The target is the putative monooxygenase YdhR.

Target sequence: MKTLLQVDFPFDGPFGQEMANAMKDLAESIAKEPGLIWKVWTENPATNEAGGIYLFEDSDSADKYLEMHTARLKSFGVPAVNAKVFKVNEALTKIDHGPV

Starting minibinder sequence: SLGGRETRLLRESLRTYEEGLENVDVWHPHLYRTAILMFASQLEASVERAAAHEGGFTEEIRRRHLALIREMRENPRDPARALRLVRRMLRLV

Here is the predicted structure of the unmutated complex.
């Protein structure tokens, strides 16, 4: 059952192109994460937040990633991580053309 | 050492990054560049906030920190160097 993971955290930068340059290796590593279908990287420089929206094949893959990634974010100095895990309503999502 | 709020936050960030760099084995080596470039960008923002808000954080201290941060950026796959640079920055605050 496909699972959506929402993550956000306080973040002072980098943003935009500087973020893309700094995070390229992490993005490549995440692309190989077991069970990951896709990720949308999110940022908001106006509120000093960053995060991601992820689609996983199942909840076990999402939960394993979240545990590891929360620890990794904290080791990078992120003070707190907000995360929520959801099942996807595929019927409604397909009506709105969501890529599930 | 210096006691302003922004300087205390910078010191706390430096201690957090020091701990991460002392325990670099928890990172895959492929991620060293990401971590070091992120640390450099976040430390630069923190240095600029301290310099802007706290008179005790002098222009000389600001310039010395920025030079060390630049060296981190120029050597983004070298966590041992980054650790030494973070420790030098800790001595300046």
């Amino acid at each position: 059952m496909k699972t959506l993971l929402q993550v956000d955290f306080p973040f002072d930068g980098p943003f935009g192109q500087e973020m893309a340059n700094a995070m390229k290796d992490l993005a490549e590593s995440i692309a190989k994460e077991p069970g990951l279908i896709w990720k949308v990287w999110t940022e908001n420089p106006a509120t000093n937040e960053a995060g991601g929206i992820y689609l996983f094949e199942d909840s076990d893959s999402a939960d394993k990633y979240l545990e590891m990634h929360t620890a990794r974010l904290k080791s990078f100095g992120v003070p707190a991580v907000n995360a929520k895990v959801f099942k996807v309503n595929e019927a409604l999502t397909k009506i709105d053309h969501g890529p599930v | 050492s210096l006691g302003g709020r922004e300087t205390r936050l910078l010191r706390e960030s430096l201690r957090t990054y020091e701990e991460g760099l002392e325990n670099v084995d928890v990172w895959h080596p492929h991620l060293y560049r990401t971590a070091i470039l992120m640390f450099a960008s976040q430390l630069e923002a923190s240095v600029e906030r301290a310099a802007a808000h706290e008179g005790g954080f002098t222009e000389e201290i600001r310039r010395r920190h920025l030079a060390l941060i630049r060296e981190m950026r120029e050597n983004p796959r070298d966590p041992a160097r980054a650790l030494r640079l973070v420790r030098r920055m800790l001595r300046l605050v």

Every structure and every effect on binding described here comes from computation rather than experiment.

The first variant, Arg33→Pro, is predicted to bind worse than the starting design. In the binder's second helix, Arg33 hydrogen-bonds to the target's Asn21, including its backbone, and forms a salt bridge with the target's Asp25. With proline, no reliable binding mode emerges. Proline can make none of these bonds and tends to distort helices, and either could explain the loss. The starting design remains the current lead.

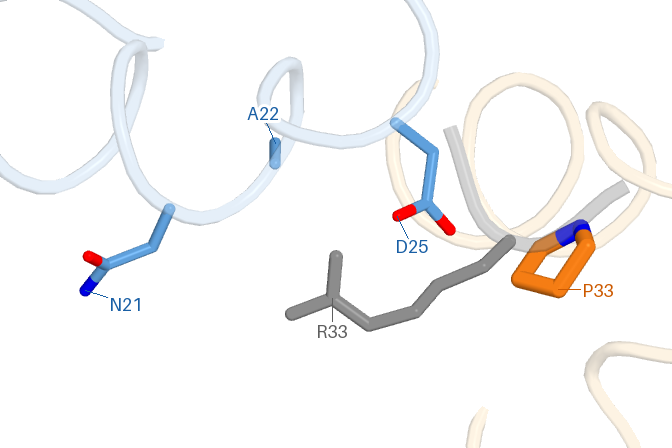
Arg33→Pro near target Asn21, Ala22 and Asp25, with the old side chain in gray, the new one in orange and target residues in blue. Each close-up shows one of several predicted models, with close polar atoms joined by dashes; a bond that most other predictions lack is treated as absent in the text.

Introduced into the current lead, Leu31→Tyr produces a predicted loss in binding. Leu31 lies in a binder loop and rests against Leu26 on a target helix, whereas the tyrosine variant cannot be placed with confidence. A larger ring with a polar hydroxyl may fit poorly where two leucines meet.

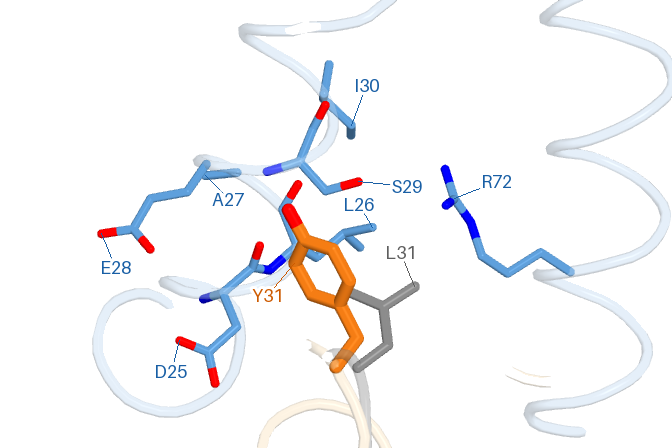
Leu31→Tyr, laid onto the earlier design's pose, near target Asp25, Leu26, Ser29 and Arg72.

Our model estimates that Phe39→Val diminishes binding. Phe39, in the binder's second helix, packs against the target's Phe76, and without it the complex becomes uncertain. Valine is probably too short to reach that ring, and it is also less suited to a helix.

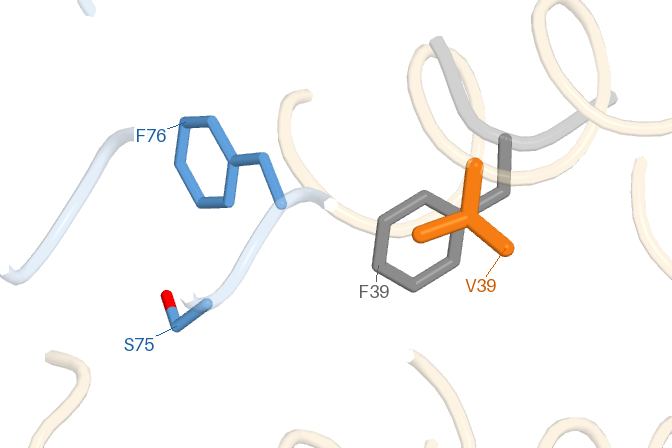
Phe39→Val near target Ser75 and Phe76.

Relative to the current lead, Ala35→Phe is expected to bind worse. Ala35 meets the target's Phe76 from one helical turn before the binder's Phe39. The variant has no dependable pose, but a plausible reading is that alanine lets the helix approach closely and a ring would crowd the site.

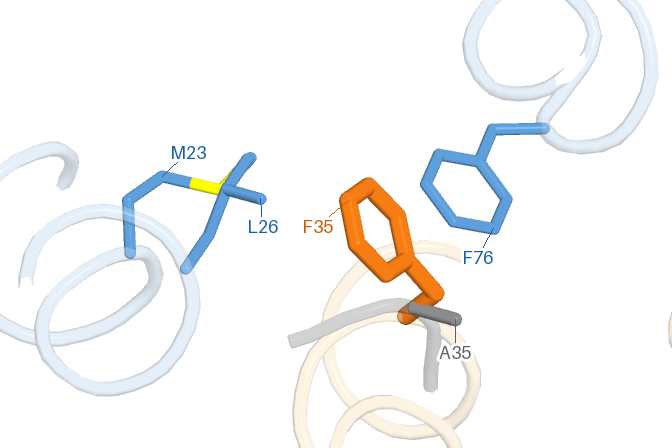
Ala35→Phe near target Met23, Leu26 and Phe76.

For Tyr32→Arg/Glu54→Asp against the current lead, the prediction is weaker binding. Neither Tyr32, in the binder's second helix, nor Glu54, in one of its loops, touches the target consistently, and the variant's placement is unresolved. The contacts do not explain this result.

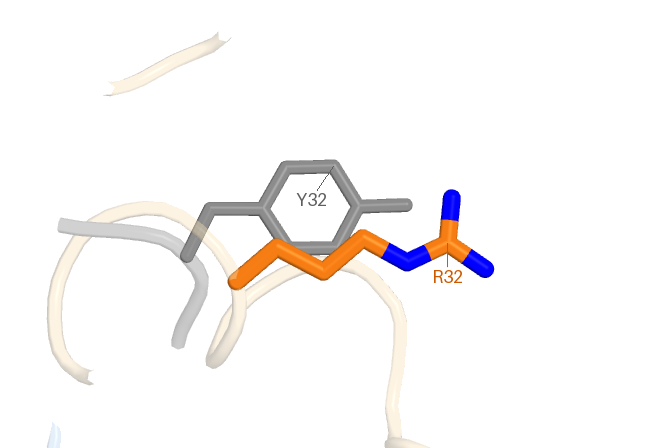
Tyr32→Arg, with no target residue close enough to be drawn.

Placed in the current lead, His30→Leu brings a computed loss in binding. The binder's loop residue His30 only grazes the target's Asp25 and Ser29, yet leucine leaves the binding mode in doubt. These polar neighbors may be poor company for a purely hydrocarbon side chain.

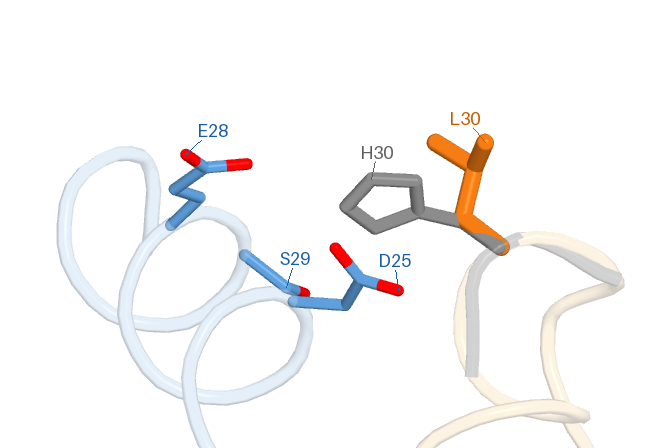
His30→Leu near target Asp25, Glu28 and Ser29.

By our model's estimate, Leu31→Asp/Met38→Glu weakens binding. The binder's Leu31 covers the target's Leu26, while its Met38 reaches from the second helix to the target's Phe11, Met23 and Phe76. No convincing complex forms with the two acids. Burying charges against hydrophobic surfaces is likely costly, though the share of each change is unknown.

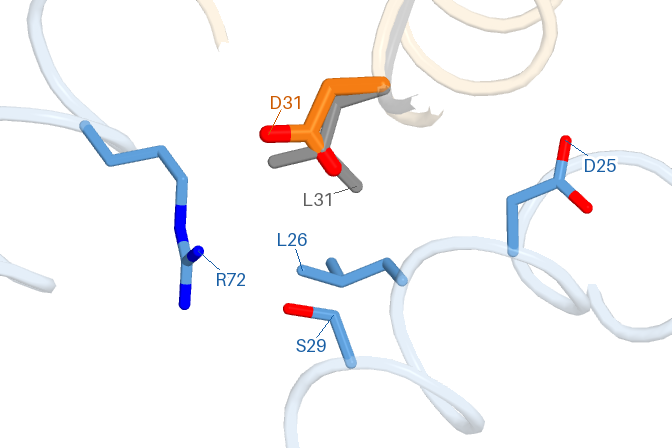
Leu31→Asp, laid onto the earlier design's pose, near target Asp25, Leu26, Ser29 and Arg72.

Compared with the current lead, His30→Tyr is predicted to bind less well. Histidine's light touch on the target's Asp25 and Ser29 again gives way to an uncertain pose. Tyrosine also offers a ring and a hydrogen-bonding group, so histidine's smaller size or particular geometry may matter in this loop.

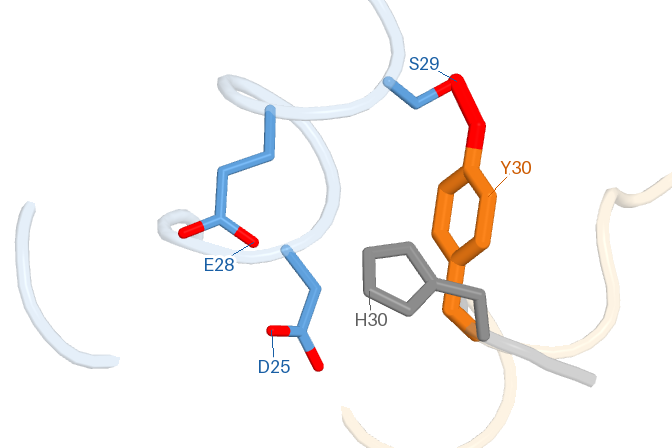
His30→Tyr near target Asp25, Glu28 and Ser29.

For Ser13→Arg against the current lead, the prediction is far stronger binding. Ser13, in the binder's first helix, has no lasting contact with the target, whereas arginine forms a salt bridge with Asp12 in a target loop. Its length and positive charge apparently let it engage an acid that serine cannot reach. This variant becomes the current lead.

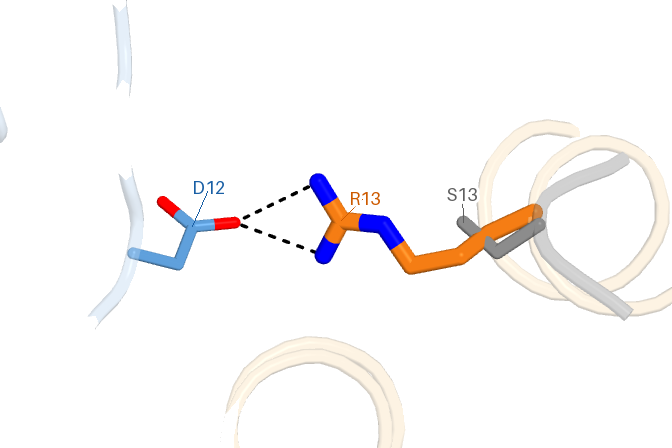
Ser13→Arg near target Asp12.

Introduced into the new lead, Leu31→Phe/Ala45→Lys produces a large predicted loss in binding. Beforehand, the binder's Leu31 lies against the target's Asp25 and Leu26, and its second-helix Ala45 brushes the target's Asp12. Afterward, no pose can be trusted. The result echoes tyrosine at binder position 31 and suggests that rings fit badly there, but the long lysine could also be responsible.

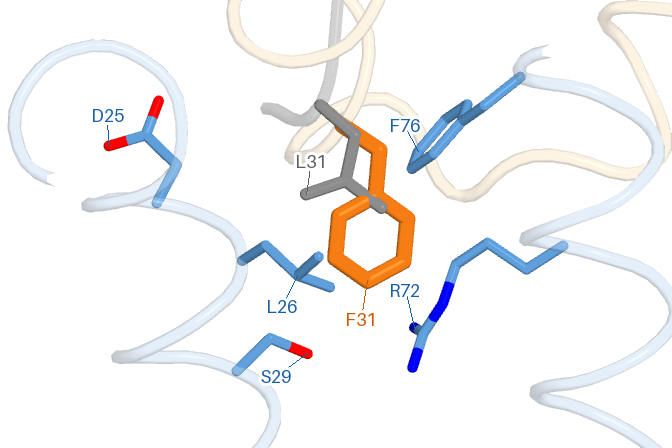
Leu31→Phe near target Asp25, Leu26, Ser29, Arg72 and Phe76.

Our model estimates that Met38→Leu reduces binding. Leucine keeps methionine's contacts with the target's Phe11, Met23 and Phe76 and adds the target's Pro14, while the binder's Thr34 gains packing against that same Phe76. The contacts alone therefore do not account for the loss. Leucine's shape may simply match this hydrophobic patch less well, and Met38 stays in the current lead.

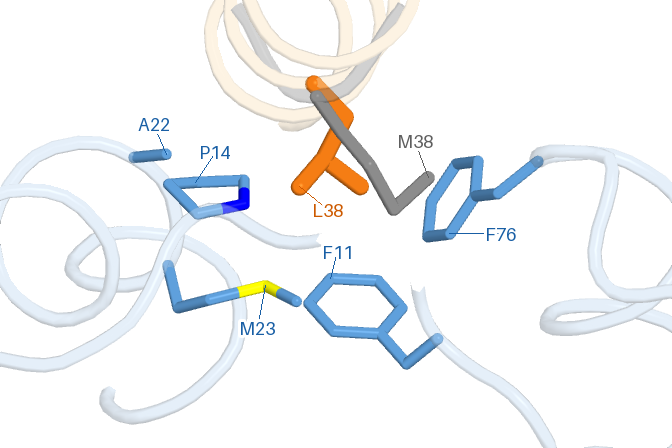
Met38→Leu near target Phe11, Pro14, Ala22, Met23 and Phe76.

Relative to the current lead, Arg77→Ile is expected to bind more weakly. The binder's loop residue Arg77, salt-bridged to the target's Asp25 in the starting design, only skims it in the current lead, and isoleucine makes no consistent contact. The binder's Arg33 also loses a hydrogen bond to the target's Asn21 and its salt bridge to the target's Asp25, so the cost may be partly indirect.

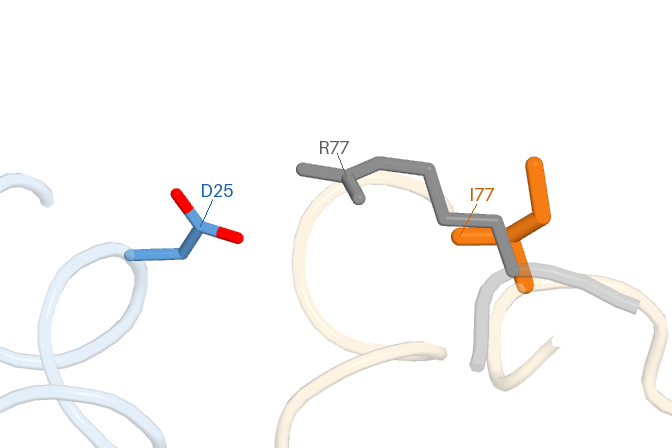
Arg77→Ile near target Asp25.

Set against the current lead, Gly20→Ile gives better predicted binding. Gly20, in the binder's first helix, makes no stable contact, while isoleucine lightly touches the target's Ser75, Phe76 and Gly77. Elsewhere, the binder's Met38 gains packing on the target's Pro14, and its Arg49 loses a salt bridge with the target's Asp12. The added surface may help, as may replacing a flexible glycine within a helix. Ile20 joins Arg13 in the current lead.

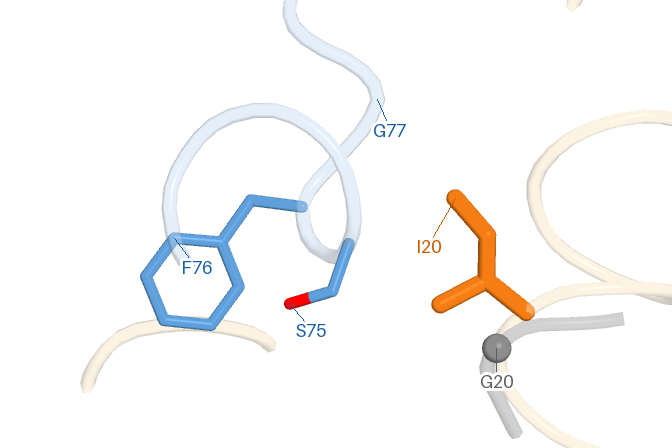
Gly20→Ile near target Ser75, Phe76 and Gly77.

Added to this lead, Arg33→Lys/Leu37→Tyr causes a large drop in computed binding. The binder's Arg33 bonds to the backbone of the target's Asn21 and pairs with its Asp25, but lysine merely grazes that acid. One helical turn along, tyrosine rests on the target's Ala22 just as leucine does.

The binder's Thr34 and Met38 also lose their packing on the target's Met23 and Pro14, respectively, and new polar bonds from the binder's Gln42 and Arg49 to the target's Asp12 evidently do not compensate. Lysine's charge may be no substitute for arginine's branched hydrogen-bonding group, although tyrosine's part cannot be separated out.

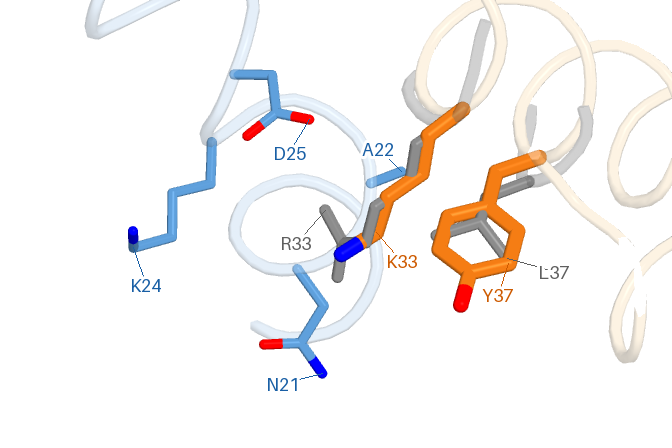
Arg33→Lys/Leu37→Tyr near target Asn21, Ala22, Lys24 and Asp25.

Our model estimates that Thr34→Glu/Phe39→Pro sharply diminishes binding. In the current lead, Thr34 hydrogen-bonds to the backbone of the target's Ala22 and sits against its Met23, while the binder's Phe39 lightly contacts the target's Phe76. The variant yields no credible binding mode. A charge beside hydrophobic surface and a proline within the second helix are both plausible causes.

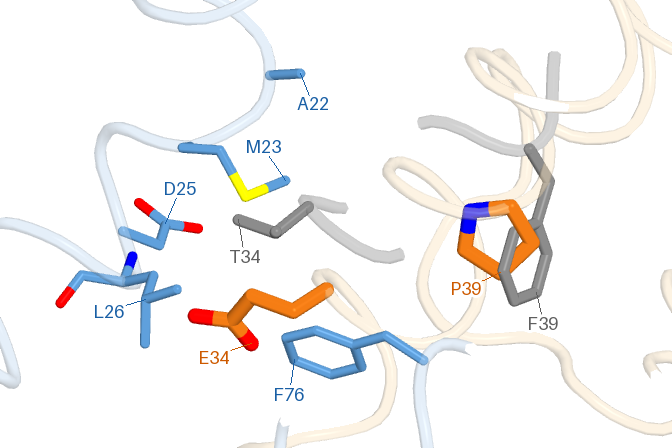
Thr34→Glu/Phe39→Pro near target Ala22, Met23, Asp25, Leu26 and Phe76.

Relative to the current lead, Trp27→Ile/Met38→Ile is predicted to bind better. The binder's loop residue Trp27 hydrogen-bonds to the target's Ser75 and packs against both Ser75 and Phe76, whereas Ile27 only brushes that serine. The binder's Ile38 retains the target's Phe11, Met23 and Phe76 as partners but gives up its Pro14.

The new contacts appear elsewhere: the binder's Ile20 and Val26 settle onto the target's Ser75, and its Leu31 onto the target's Asp25, although its Arg33 loses the salt bridge to that acid. A smaller loop residue may let its neighbors move closer, or isoleucine may suit the hydrophobic patch in a way leucine does not. Neither change is tested alone, and both are kept.

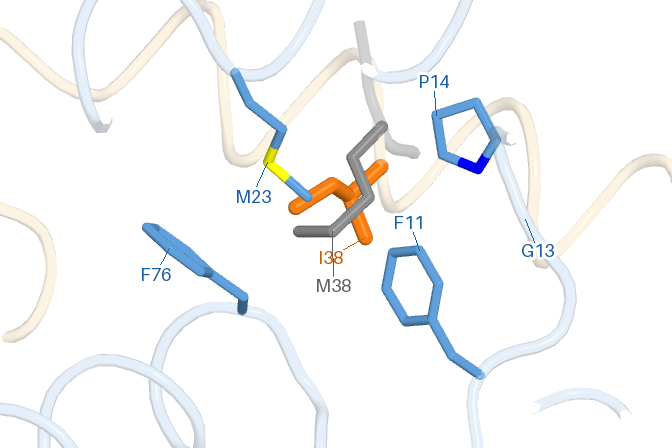
Met38→Ile near target Phe11, Gly13, Pro14, Met23 and Phe76.

The best design overall carries Ser13→Arg/Gly20→Ile/Trp27→Ile/Met38→Ile. It is predicted to bind far better than the starting design, and its interface is modelled with confidence.

Final sequence: SLGGRETRLLRERLRTYEEILENVDVIHPHLYRTAILIFASQLEASVERAAAHEGGFTEEIRRRHLALIREMRENPRDPARALRLVRRMLRLV

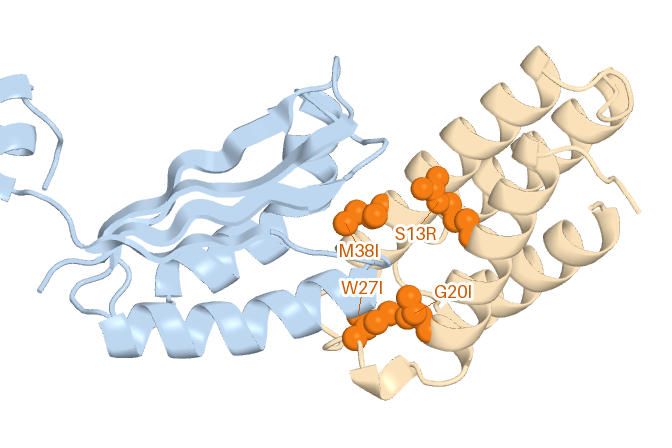
The whole final complex, with the target in pale blue, the binder in pale orange and the side chains that differ from the start as orange spheres.

The predictions favor a binder that covers the target's Phe11, Met23, Leu26 and Phe76 with closely fitted hydrophobic side chains. On the binder, that means leucine at position 31, a small alanine at 35, phenylalanine at 39, and either methionine at 38 or, better, isoleucine there together with Ile27. The binder's Ile20 and Val26 extend this surface to the target's Ser75, and its Leu37 covers the target's Ala22.

Around that core, the predictions favor polar side chains with the right reach. Arginine at binder position 13, the most beneficial single change, pairs with the target's Asp12, which the binder's Gln42 and Arg49 also engage in the final design. The binder's Arg33, Thr34 and His30 hydrogen-bond to the target's Asn21, Ala22 backbone and Ser29, respectively, and arginine is preferred to isoleucine at binder position 77.

The predictions argue against tyrosine at binder position 31, a bulky ring at 35, leucine or tyrosine at 30, leucine at 38, valine at 39 and proline in the second helix. Acids at 31, 34 or 38, phenylalanine at 31 and lysine at 33 also look best avoided, though that evidence comes only from paired changes.